# Designing a minibinder for proteasome assembly chaperone 3

The binder covered a face of the target built from β-strands, where aromatic and aliphatic side chains lay bordered by more polar loops. That target was proteasome assembly chaperone 3 from Hypocreomycetidae, and the binder was a 68-residue protein that laid two helices across it. Every structure and binding outcome here was computed, not measured.

Target sequence: MSSEGAVTQLSLPLPRSLDTRIHIHLTTKAKAVTLFLTSVTQDEQSGPAALGSFVYALPNRLEPAQPISTAIYSVESTLEFTTRMAKLLAKRTGMPVYVGCSINLGGSAMGLSVEEEMEAFRAIVDVVTGNLRSGQAAINGVS

Starting binder: DNELFDKITEYFNELMEAFLEFKESFKKKYKIDSEKVDRLLDLGFIVFVTKEMKKVVEKLLKEQKENQ

In silico complex, binder last:
Amino acid sequence: MSSEGAVTQLSLPLPRSLDTRIHIHLTTKAKAVTLFLTSVTQDEQSGPAALGSFVYALPNRLEPAQPISTAIYSVESTLEFTTRMAKLLAKRTGMPVYVGCSINLGGSAMGLSVEEEMEAFRAIVDVVTGNLRSGQAAINGVS
Amino acid sequence: DNELFDKITEYFNELMEAFLEFKESFKKKYKIDSEKVDRLLDLGFIVFVTKEMKKVVEKLLKEQKENQ
């Protein structure tokens, strides 16, 4: 598909935070999906982007329920979340997927829970898959 | 302004595009239509890309830190 202009940027509120949003940087090039996830607070508008864990996942045609993944860069706090995201998206899209994730998931005094992490995970998946489907529909739909 | 993300994405896309061209060329040259061969090529690429991009990511993160 085309190389330029394939970048989609989206923003979601983090459910249990008053001032933190999840930024989604989604790119579809070379028949692969690249996704970067960061958390941004009102006070951190200009800092360098953090990569976090970076995972490559590939659909598994022999065992579709078990996508293959490899961690390219590992940050202990986000590795499992990032790996799950990459594998799920690879499974659903049938395409190679790269996910970089530096979302601040847990261990905070804010009381972030397993439930909030799962809520964020689901919300990100819904938005990303929805945007990938919309992109496909726009290509095939009425212009 | 996601210069780091854009650079990482560019390196990955270049590697992915080169691999996809290699894979299609290899399969055409030897008239191979096997899912097993396709899978073996993908696994080889996973190993290769993991090694190369670890170096690239580490380099880029170091450069970003030094620009601070």

Each round applied a set of mutations to the running best, the most favorably predicted binder up to that point.

## Contacts along the two helices

Round 1 made N13->W + E17->Y + L61->M. The variant's predicted affinity seemed lower than that of the running best. In helix 1, binder N13 and E17 had touched the target's loop residues K29 and A30, while L61 in helix 2 had met target Y73. The variant could not be placed reliably, so its new contacts were unknown, and the starting design stayed.

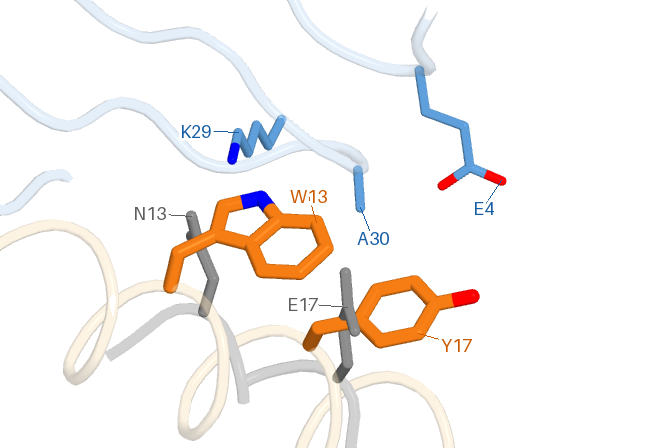
N13->W and E17->Y are shown near target K29 and A30, with old side chains in gray, new ones in orange and target residues in blue. Only one of the repeated predictions is pictured each time, with dashes for its possible hydrogen bonds; the description keeps to bonds found in a majority of the models.

Round 2 tried K54->I + E58->W. Judged against the running best, its modelled hold on the target was looser. Binder K54 had rested against target I72, whereas E58 had no steady partner. Both mutations exchanged charge for hydrophobic surface, which generally helps only when that surface is buried. No dependable pose emerged to show whether it was, and the pair was dropped.

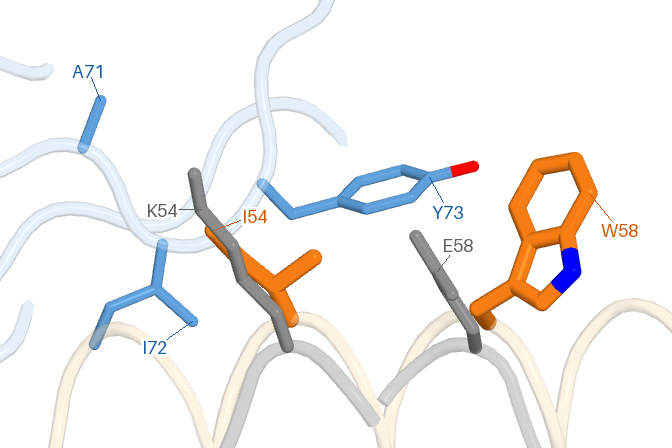
K54->I + E58->W is overlaid on the earlier pose beside target A71, I72 and Y73.

With I46->K + Q64->I in round 3, predicted binding went down. Binder I46 had sat among target Y56, L58, I68 and T70, and binder Q64 had hydrogen-bonded to the backbone of target A49. The new arrangement was uncertain, but a charge in a largely nonpolar patch and the loss of a hydrogen-bonding amide were both plausible costs. Neither mutation was kept.

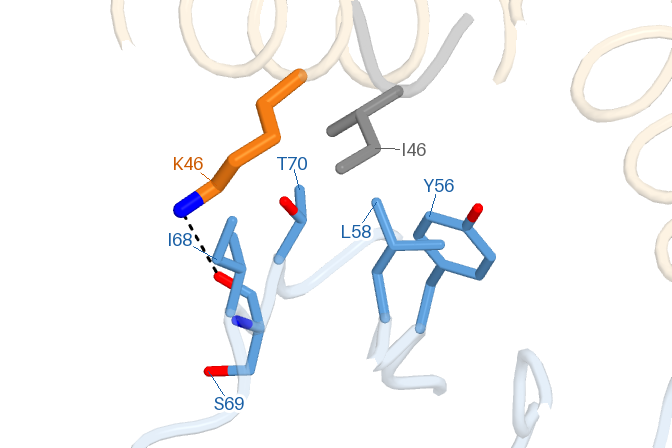
I46->K is shown among target Y56, L58, I68 and T70.

What F5->Y + I8->L produced in round 4 was weaker predicted binding. Binder F5 had nestled among target H25, F36, T38, A49, A50 and L51, with binder I8 alongside against target F36, L51 and F54. The variant had no trustworthy pose and was discarded. A closely fitted site may have been unable to accept an added hydroxyl or a shifted branch.

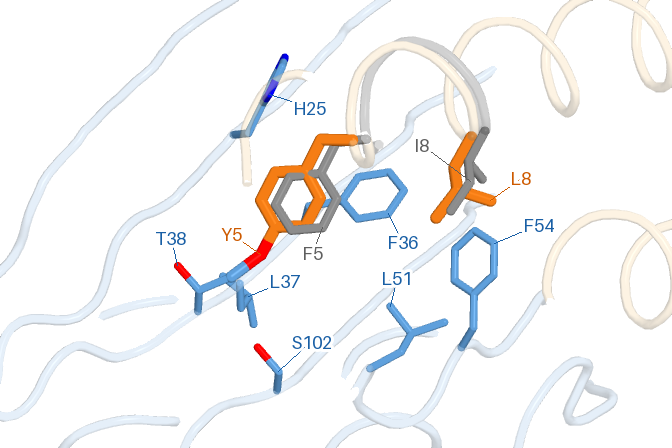
F5->Y + I8->L is shown with target H25, F36, T38, L51 and F54.

Following F12->W + E17->Y + Q64->I in round 5, computed binding was reduced. Binder F12 had leaned on target Y98, E17 on target A30, and Q64 on target P48. Larger rings might have crowded helix 1, and isoleucine could not supply the glutamine's hydrogen bond. Without a clear placement these remained guesses, and the running best stood.

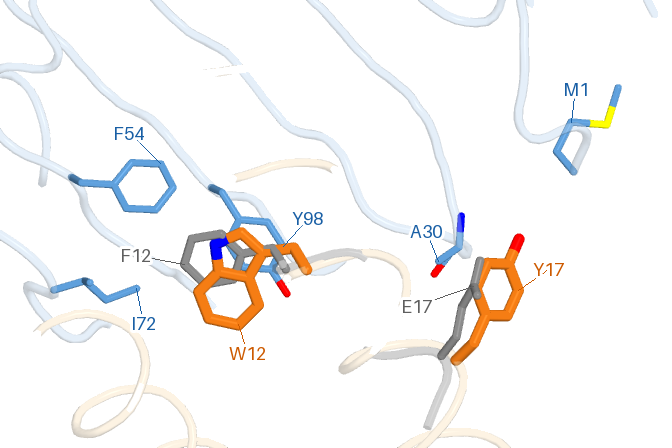
F12->W and E17->Y are overlaid on the earlier pose near target A30, F54 and Y98.

For the D42->M + T50->L + Q68->V variant of round 6, the interface was predicted to bind worse. Binder D42 had touched target L58, T50 had hydrogen-bonded to target T70, and Q68 had reached target P48. Leucine lacked the hydroxyl for that bond, a possible penalty, although the variant's contacts were unresolved. It was set aside.

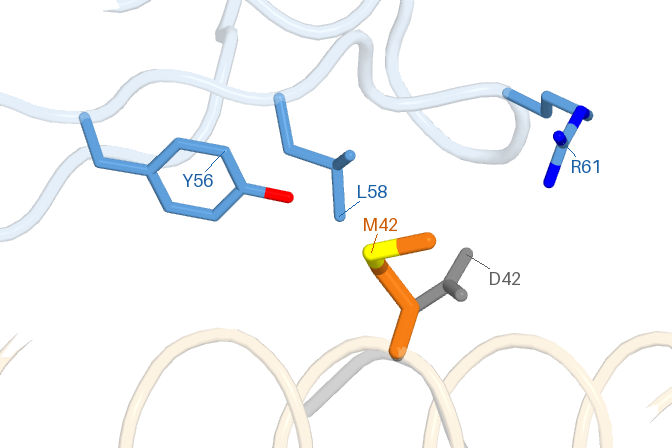
D42->M is overlaid on the earlier pose beside target Y56, L58 and R61.

## The strand face and its rim

Round 7 made F5->L + E58->D, and predicted affinity appeared lower than for the running best. The complex could not be modelled with confidence. Since binder E58 had made no steady contact, the likelier cost was replacing the broad ring of F5 with a smaller side chain beside target F36 and L51, though the pairing left this unproven. Both mutations were dropped.

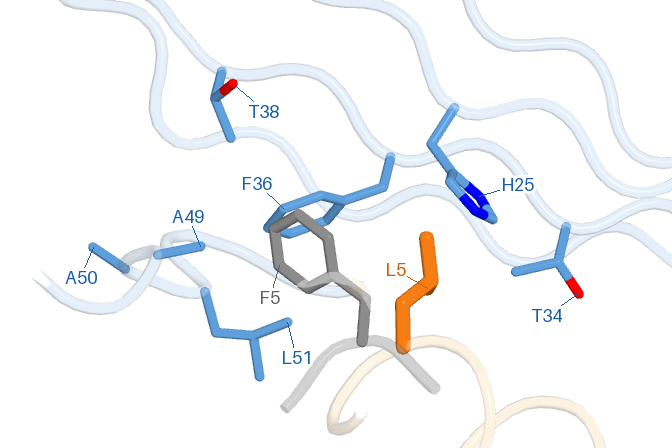
F5->L is shown among target H25, F36, T38 and L51.

Round 8 combined D6->S + M16->I + M53->Y. Its computed hold was looser than the running best's. Binder D6 had only grazed target H25, M16 had lain against target Y56 and P96, and M53 against target I72. Branched or aromatic replacements may have fitted less easily than flexible methionines, but no reliable pose confirmed it, and nothing was carried forward.

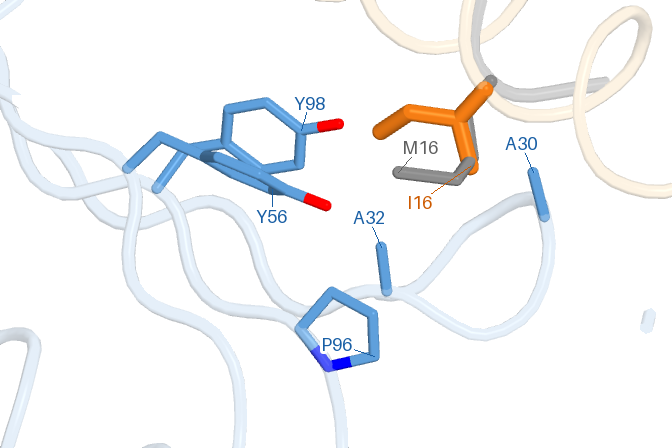
M16->I is overlaid on the earlier pose near target A32, Y56, P96 and Y98.

When round 9 made T9->S + I46->N + K54->F, predicted binding fell. Binder T9 had contacted target T27 and T34, I46 the patch around target L58, and K54 target I72. Serine removed a methyl group and asparagine put a polar amide in a hydrophobic position, so poorer packing was a reasonable inference. The variant's position was indeterminate, and it was rejected.

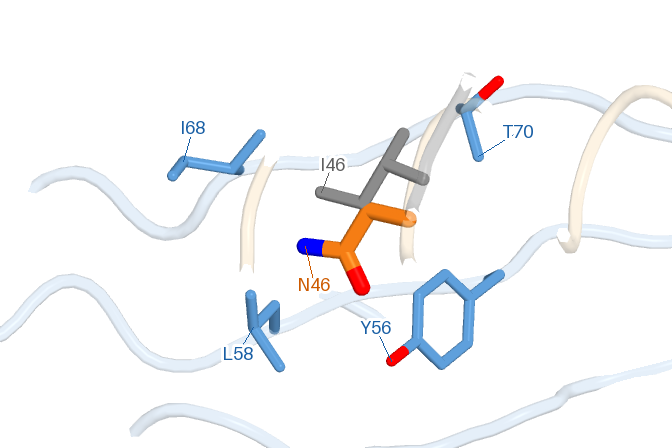
I46->N is overlaid on the earlier pose among target Y56, L58, I68 and T70.

In round 10, F5->L + T9->W produced weaker modelled binding. It again removed the binder's F5 ring, while placing a bulky indole where a small threonine had met target T27 and T34. Either could have unsettled helix 1, but there was no credible pose to inspect. The starting design remained the running best.

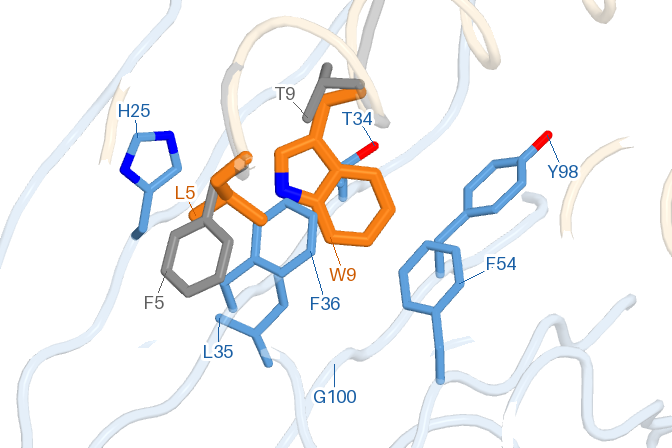
F5->L + T9->W is overlaid on the earlier pose near target H25, T34, F36 and F54.

## Around target Y56 and the nearby loops

Following M16->R + I46->M in round 11, predicted binding was enhanced. Binder R16 gave up methionine's contact with target Y56 but kept target P96, reached A32 and hydrogen-bonded to the backbone of A30. Binder M46 retained isoleucine's partners and added target A57. Elsewhere, binder T50 settled against target T70 and L61 against target L51, while D42 left target L58.

A hydrogen-bond donor near the loop and a flexible nonpolar chain on the strands both made chemical sense, though neither could claim the credit alone. Both entered the running best.

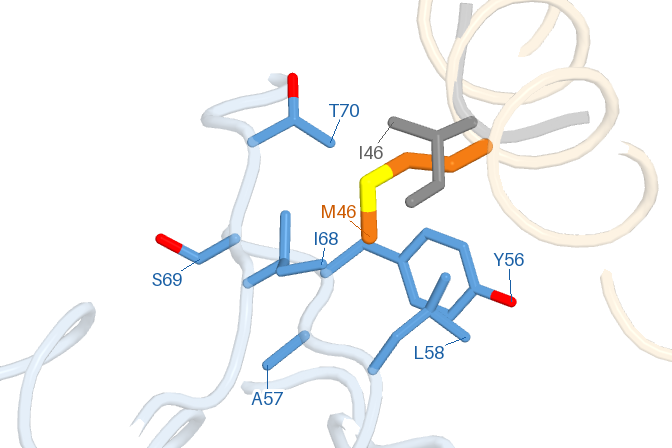
I46->M is shown with target Y56, A57, L58, I68 and T70.

For A18->S + K31->N + R39->Y in round 12, the interface was predicted to bind better. Binder positions 18 and 31 had no steady target contact before or after. Binder R39 had touched target L62, whereas Y39 lay along target N60, R61 and L62 and hydrogen-bonded to N60. Binder L20 also gained target A30, and binder D42 and L43 gained target L58.

Tyrosine was the likeliest contributor, perhaps partly by removing a positive charge near target R61, but it was not tested alone. All three mutations were carried forward.

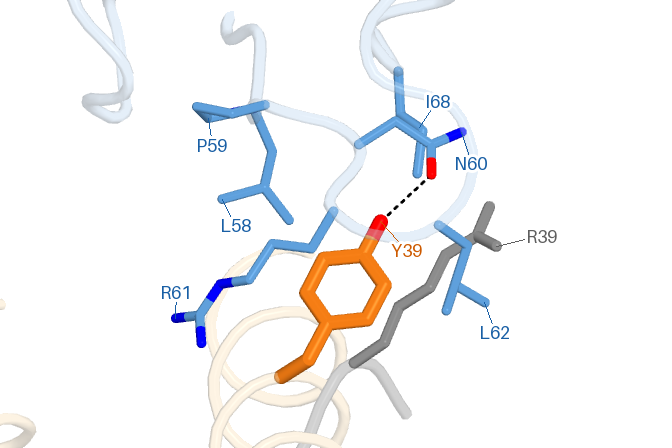
R39->Y is shown beside target N60, R61 and L62.

Round 13 made Y39->R + M46->I, and predicted affinity was far lower than that of the running best. Binder R39 kept only target L62, and I46 lacked the methionine's reach to target A57 and S69. Binder R16 also lost a hydrogen bond to the backbone of target K31. New contacts, including binder F12 and F45 with target Y56, evidently did not compensate. This double reversal supported Y39 and M46 as a pair, and both were retained.

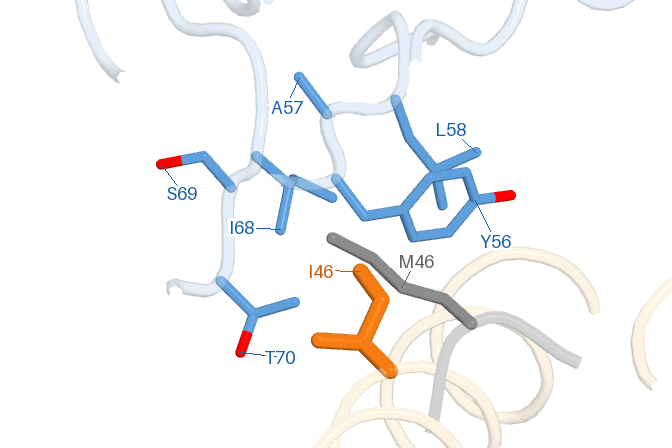
M46->I is shown among target Y56, A57, L58, I68 and S69.

## Beneath helix 1 and beside target R61

Round 14 tried F5->M + D38->L. Against the running best, its predicted hold was looser. Binder M5 kept target F36 and T38 and picked up F54, but lost the ring's contacts with target H25, A49, A50 and L51. Binder L38 had no steady partner, whereas D38 had formed a salt bridge with target R61. Binder R16 also lost its hydrogen bonds to the target backbone. Any of these losses could have mattered, and the variant was dropped.

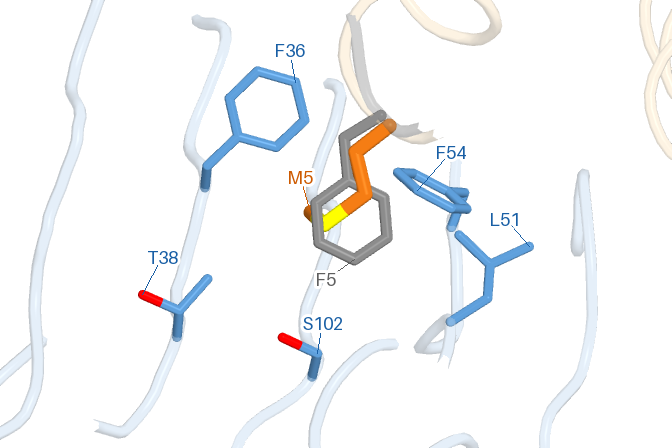
F5->M is shown near target F36, T38, L51 and F54, with the old binder overlaid on the new pose.

With F12->A + R16->Q in round 15, predicted binding went up sharply. Binder A12 still touched target Y98 despite its small size. Binder Q16 stayed against target A30 and A32, but exchanged arginine's bonds to the loop backbone for hydrogen bonds to target Y56 and Y98. Elsewhere, binder N2 bonded to target Q9, F45 met target Y56, L20 shifted from target A30 to K31, and L43 left target L58.

Removing the ring may have given glutamine room to reach the tyrosines, although the separate effects were unknown. This variant became the running best.

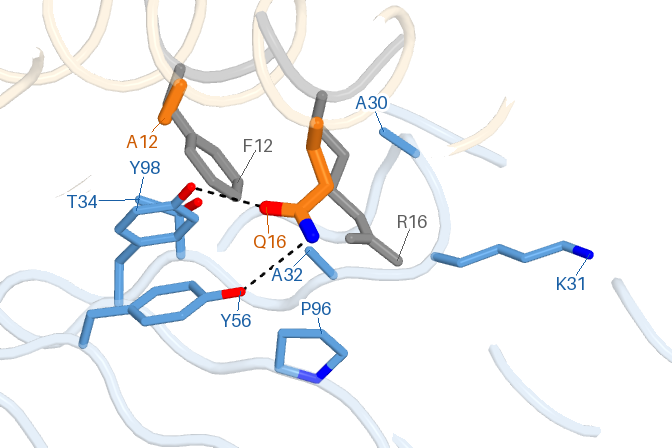
F12->A + R16->Q is shown with target A30, A32, Y56 and Y98.

For D1->E + D6->N + D38->V in round 16, the modelled interface bound worse. Binder E1 only brushed target A49, where D1 had rested, and N6 did not preserve D6's hydrogen bond to target H25. Binder V38 touched target R61 but could not form a salt bridge, and neighboring Y39 lost its bond to target N60. The loss of polar pairings probably contributed, and the mutations were not kept.

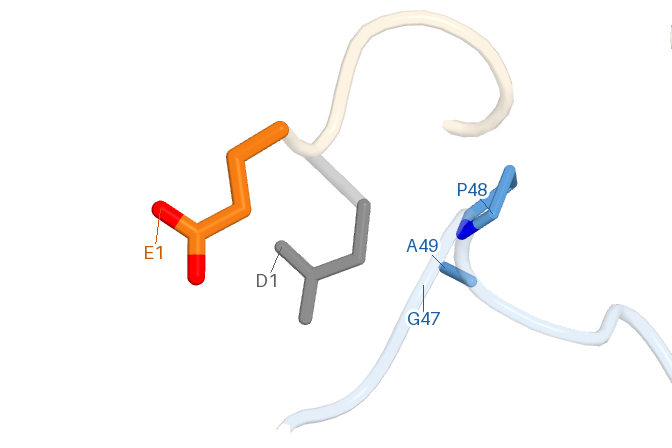
D1->E is shown beside target G47, P48 and A49.

## The whole interface

The best design overall came from round 15 and carried F12->A + M16->Q + A18->S + K31->N + R39->Y + I46->M relative to the start. It was predicted to bind far better than the starting binder, with a confidently modelled interface.

Final binder: DNELFDKITEYANELQESFLEFKESFKKKYNIDSEKVDYLLDLGFMVFVTKEMKKVVEKLLKEQKENQ

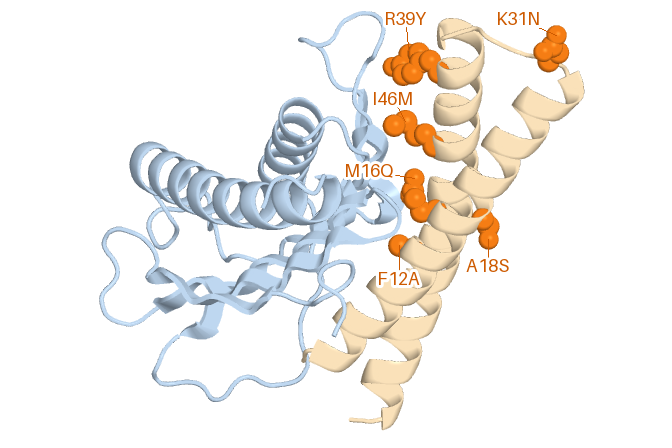
The final complex is shown with the target in pale blue, the binder in pale orange and the side chains that differ from the start as orange spheres.

On the strand face, the predictions favored fitted nonpolar side chains: binder F5 and I8 against target F36 and L51, and a flexible M46 among target Y56, L58 and I68. Near target Y56 and Y98, they favored a small residue at binder position 12 together with a hydrogen-bonding glutamine at 16. At the target loop bearing N60 and R61, they favored an acid at binder position 38 and a tyrosine at 39. The preferred design also had hydrogen bonds from binder N2, D6, T50 and Q64.

The predictions disfavored variants that replaced binder F5, put a charged or polar residue at 46, removed the acid at 38, made 50 or 64 hydrophobic, or placed tryptophan at 9, 12 or 13. Because mutations always came in groups, each of these single-position preferences remained an inference.